Engineer: A lone tryptophan sits in the site this antibody Fv is modelled against. The target is a putative host cell surface-exposed lipoprotein with an Ltp-like HTH region, from an unclassified Streptococcus, and the sequence may be just one domain.

Target: MLIFEGFNSDTAQYAINHLQADYKANALAKARDYRKYSNLSKTQIYDWLTSPSIDKFTKEEANYAIQHLGD

Starting Fv: VH: EVQLQESGPSLVKPSQTLSLTCSVTGVSVTSIGLNWIRKFPGNKFEYMGYISDSGSADYNPSLKSRISFTRDTSKNQFYLKLNSVTTEDTATYYCAIFLGGIWGAGTTVTVSS VL: DVVMTQSPVSLPVSLGDQASISCRSSQSLLDSNGGTWLHWFLQKPGQSPKLLIYKVSNRFSGVPDRFSGSGSGTDFTFKISRVEAEDLGVYFCFQETHWPDTFGGGTKLEIK

How do they meet?

Analyst: All structures and effects here are computed predictions, not measurements. Numbering runs sequentially along each chain. That tryptophan, target W48, lies in a helix against heavy L99 and light L51, Y54 and F60. The heavy chain also covers the target helix bearing K30, Y34 and Y37, and both chains reach the target loop from S51 to K56.

Engineer: What happens in the first round, with heavy D53Y/light T97V?

Analyst: Predicted affinity is much lower. Heavy D53, in CDR-H2, forms a salt bridge with target K30, while light T97, in CDR-L3, only grazes target P52. The variant has no reliable pose. Losing the charge pair is a plausible cause, but the two replacements cannot be separated.

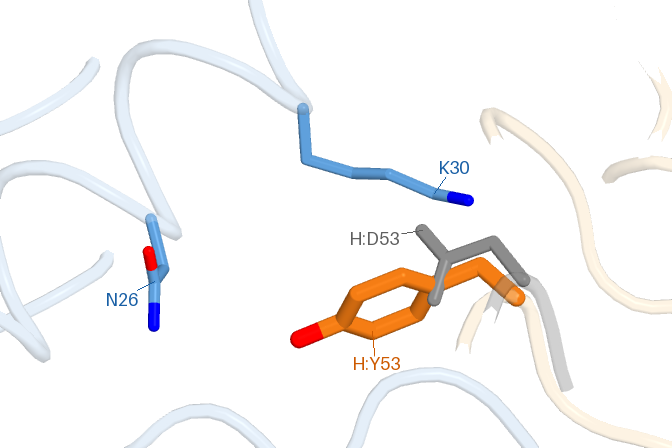
Heavy D53Y is laid onto the earlier pose, with the old side chain gray, the new one orange, and target N26 and K30 blue. Dashes in these pictures mark polar contacts in a single prediction; the text goes by what most predictions agree on, which may be fewer bonds.

Engineer: And light W37Y?

Analyst: The predicted effect is strongly negative. This framework tryptophan rests against target D47, T50, S51 and P52, where helix gives way to loop. With tyrosine the complex is uncertain; perhaps the smaller ring cannot span that surface.

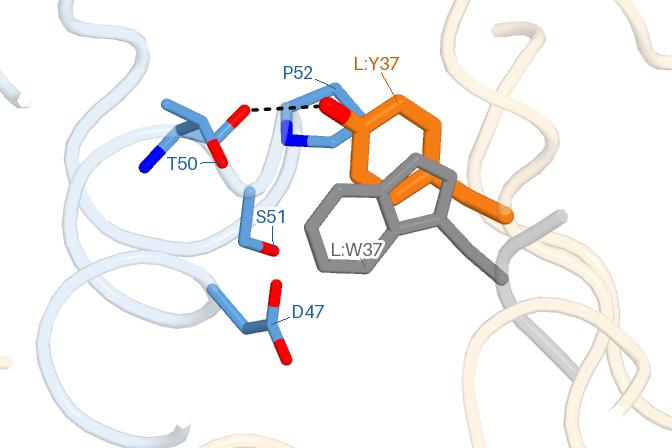
Light W37Y is shown with target D47, T50, S51 and P52.

Engineer: What about heavy I32E, in CDR-H1?

Analyst: It is predicted to bind more weakly. The isoleucine just brushes target K30. Glutamate could in principle pair with that lysine, but no dependable pose emerges to support the idea.

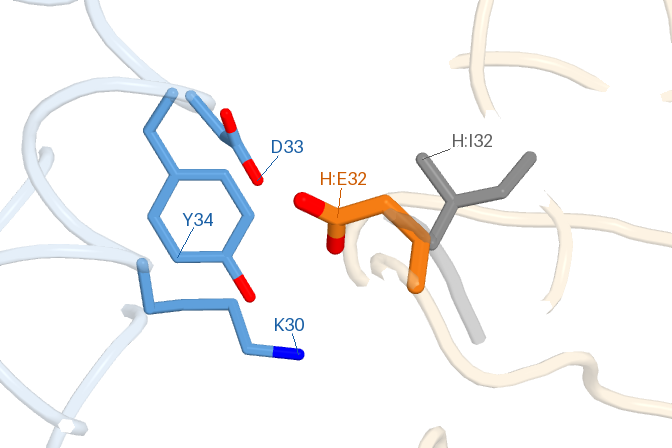
Heavy I32E appears beside target K30, D33 and Y34.

Engineer: How does heavy Y50P fare?

Analyst: Predicted affinity is lower. The CDR-H2 tyrosine leans on target I54, and the variant cannot be placed with confidence. Proline removes the aromatic surface and constrains the backbone, and either could matter.

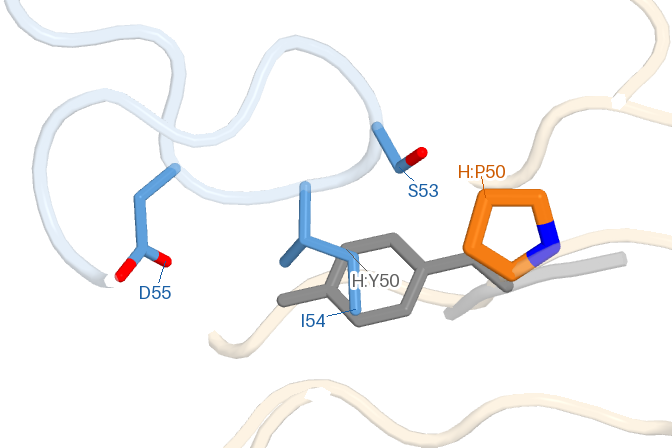
Heavy Y50P is drawn with target S53, I54 and D55.

Engineer: What does light Y54F do?

Analyst: Its predicted effect is negative. This CDR-L2 tyrosine lies along target Q44, D47 and W48. Phenylalanine lacks only the hydroxyl, which suggests that group matters near these polar side chains, though the variant's pose is too uncertain to show how. The starting design remains the baseline.

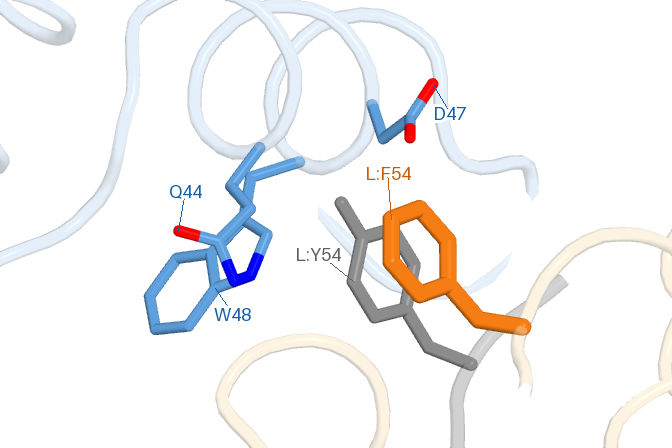
Light Y54F is shown near target Q44, D47 and W48.

Engineer: What about heavy I32F?

Analyst: It is predicted to bind more tightly and becomes the baseline. Where isoleucine hardly reaches target K30, phenylalanine settles against K30, D33, Y34 and Y37. The larger ring probably fills space along this helix, with the tyrosines as aromatic partners. Elsewhere, light E96 gains a hydrogen bond to the target S53 backbone, and heavy F98 leaves target S38.

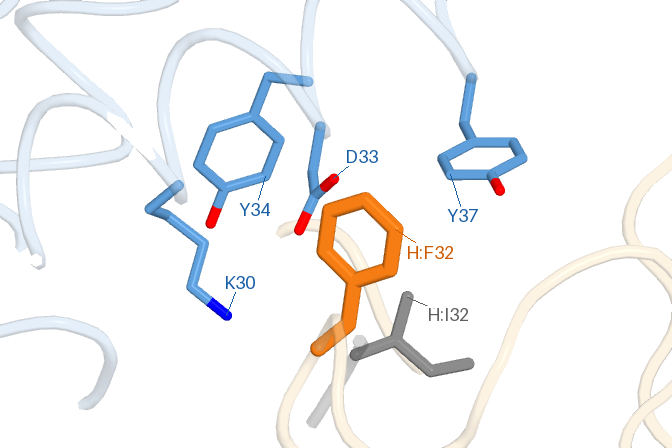
Heavy I32F appears with target K30, D33, Y34 and Y37.

Engineer: On that baseline, how does heavy D53I do?

Analyst: Predicted affinity is lower, so aspartate stays. The salt bridge to target K30 gives way to a glancing contact. Target W48 also loses a hydrogen bond from the heavy F98 backbone and its packing with light Y54. Both uncharged replacements tried here fit a preference for an acid opposite the lysine.

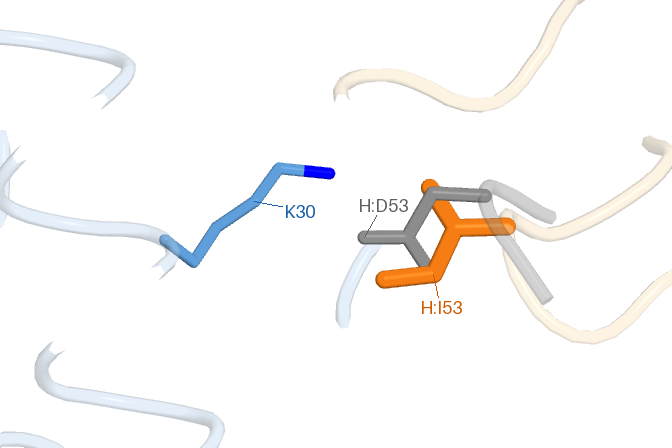
Heavy D53I is drawn beside target K30.

Engineer: And the round with heavy G100L/light S61Y?

Analyst: The predicted effect is positive, and both carry forward. In CDR-H3, heavy G100 has no consistent contact, whereas leucine reaches target Y34. In the light framework, S61 skims target N39 and Q44, whereas tyrosine packs against N39. Heavy L99 gains target Y34 and loses S51, while heavy F98 loses Y34 and its backbone hydrogen bond to W48. Burying more surface may explain the gain, but this round alone credits neither replacement.

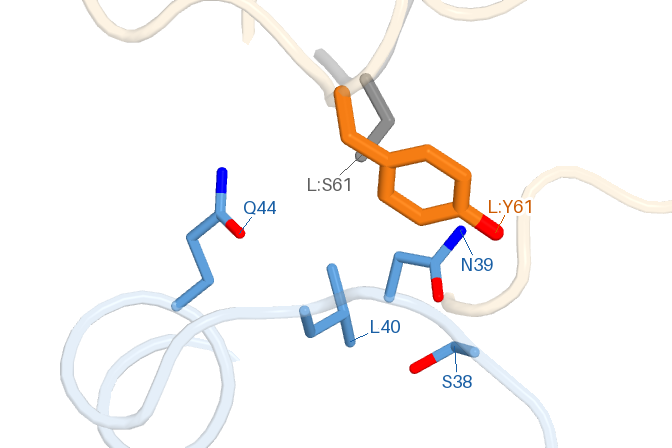
Light S61Y is shown with target S38, N39, L40 and Q44.

Engineer: What follows from heavy L99P, also in CDR-H3?

Analyst: Predicted affinity is higher, making this the baseline. Proline touches target Y34, W48 and I54 just as leucine does, and gives up a backbone hydrogen bond to W48. The contacts do not explain the gain; proline might stiffen the loop in a suitable shape.

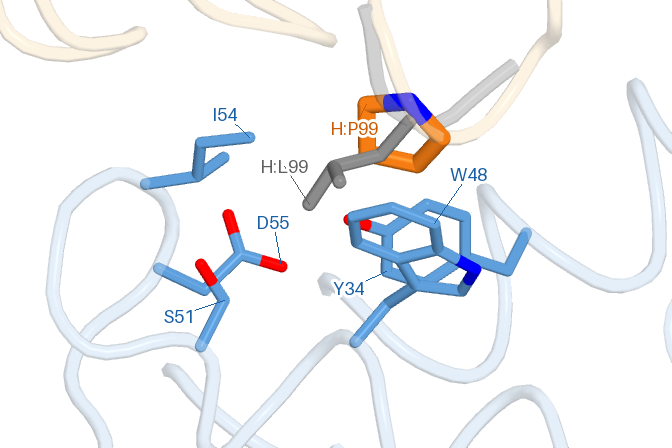
Heavy L99P appears among target Y34, W48, S51, I54 and D55.

Engineer: How about heavy F32Y/P99Y?

Analyst: That pair is predicted to bind far more weakly. Heavy Y32 keeps target D33, Y34 and Y37 and hydrogen-bonds to the D33 backbone, but loses K30. Heavy Y99 keeps proline's partners. Light Y61 trades packing against target S38 and L40 for a hydrogen bond to N39. Crowding or a looser CDR-H3 could outweigh the added bonds, though neither replacement is isolated.

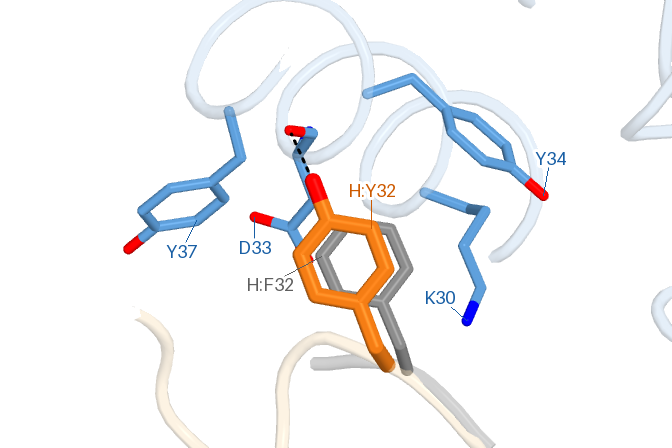
Heavy F32Y is drawn with target K30, D33, Y34 and Y37.

Engineer: What does light N33Q do in CDR-L1?

Analyst: Predicted affinity is about the same, so the baseline stands. Asparagine rests against target K59. The longer glutamine also reaches T58, and hydrogen bonds involving backbone atoms form with K59. These extra contacts bring no evident benefit.

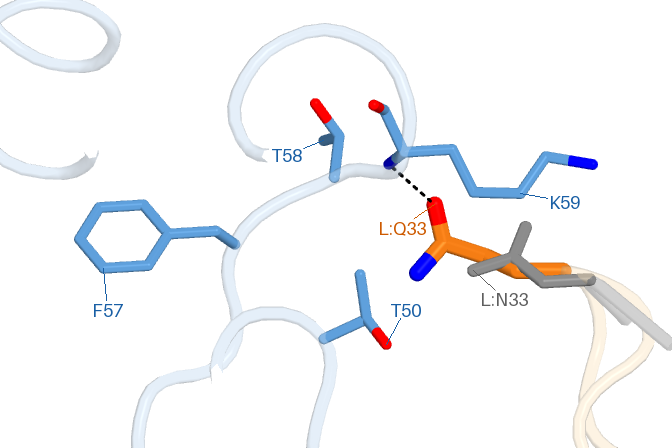
Light N33Q is shown near target T50, F57, T58 and K59.

Engineer: And heavy S31Y/light D31M?

Analyst: The predicted effect is roughly neutral, and neither is kept. In CDR-H1, tyrosine retains serine's backbone hydrogen bond to target K30 and adds packing with D33 and Y37. In CDR-L1, methionine lies against target P52, which aspartate only grazes. Light N33 and Y54 gain hydrogen bonds to target K59 and D47 respectively, but heavy F32 loses target K30 and light Y61 loses S38. Gains and losses may cancel.

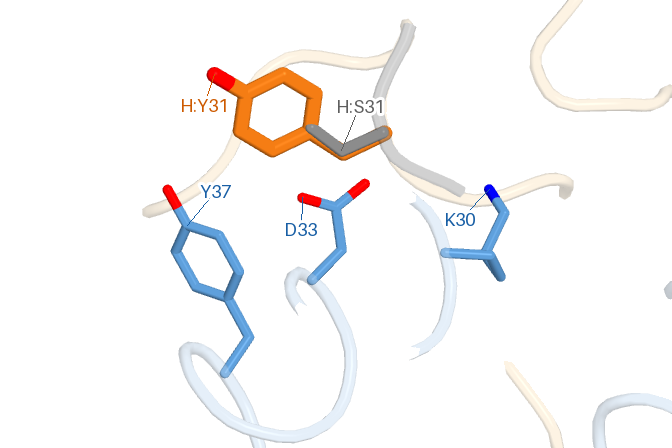
Heavy S31Y appears beside target K30, D33 and Y37.

Engineer: What happens with heavy Y50Q/light Y54W?

Analyst: It is predicted to bind more weakly than the baseline. Heavy Y50 packs against target I54, but glutamine merely brushes S53, I54 and K56, and heavy F98 loses I54 too. Light W54 still covers target Q44, D47 and W48, without the hydrogen bond tyrosine makes to Q44 in this baseline. Either loss could be responsible.

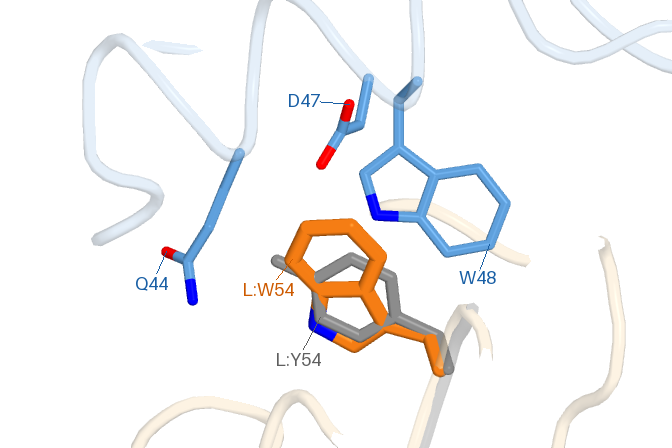
Light Y54W is drawn with target Q44, D47 and W48.

Engineer: How does heavy F32I/Y50L compare?

Analyst: Predicted affinity is lower. Heavy I32 gives up the ring's spread across the helix and scarcely reaches target K30, while heavy L50 keeps contact with target I54. Light Y61 again swaps target S38 and L40 for a hydrogen bond to N39. The earlier I32F round points to the missing phenylalanine, though leucine may contribute.

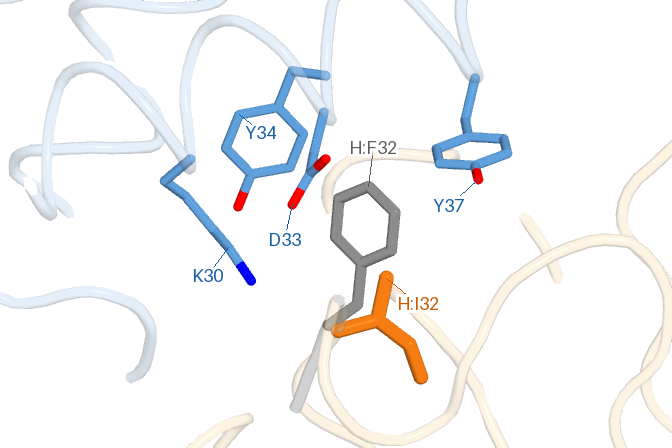
Heavy F32I is shown with target K30, D33, Y34 and Y37.

Engineer: And light Y61S?

Analyst: Predicted affinity is essentially unchanged, so the baseline keeps tyrosine. Its ring covers target S38, N39 and L40, while serine makes no lasting contact. That packing seems dispensable, which suggests heavy G100L supplies the gain in their shared round.

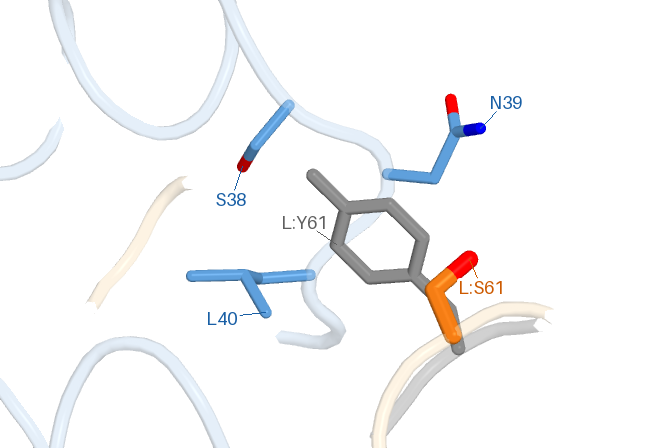
Light Y61S appears near target S38, N39 and L40.

Engineer: Which design comes out best overall?

Analyst: The one carrying heavy I32F/L99P/G100L and light S61Y. It is predicted to bind far more tightly than the start, with a confidently modelled interface.

Final Fv: VH: EVQLQESGPSLVKPSQTLSLTCSVTGVSVTSFGLNWIRKFPGNKFEYMGYISDSGSADYNPSLKSRISFTRDTSKNQFYLKLNSVTTEDTATYYCAIFPLGIWGAGTTVTVSS VL: DVVMTQSPVSLPVSLGDQASISCRSSQSLLDSNGGTWLHWFLQKPGQSPKLLIYKVSNRFYGVPDRFSGSGSGTDFTFKISRVEAEDLGVYFCFQETHWPDTFGGGTKLEIK

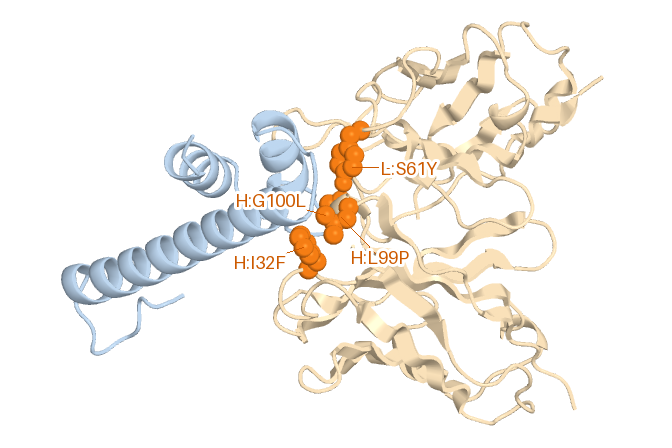
The whole final complex shows the target in pale blue and the binder in pale orange, with side chains that differ from the start as orange spheres.

Engineer: So what does this target want from a binder?

Analyst: The predictions favor nonpolar cover for target Y34, Y37 and W48: phenylalanine at heavy 32, proline at heavy 99 and probably leucine at heavy 100. They also favor keeping an acid at heavy 53 opposite target K30, tryptophan at light 37 over the helix end, and tyrosine at light 54 beside target Q44. Tyrosine at heavy 50 suits target I54, though its replacements are harder to interpret. In the model, heavy D58 and light K55 pair with target K56 and D47, and light E96 and D101 hydrogen-bond to target S53, but no round tests them.

Avoid glutamate or isoleucine at heavy 32, proline at heavy 50, and tyrosines at heavy 32 and 99 together. Extra contacts from heavy 31 or light 31, 33 and 61 bring little predicted benefit.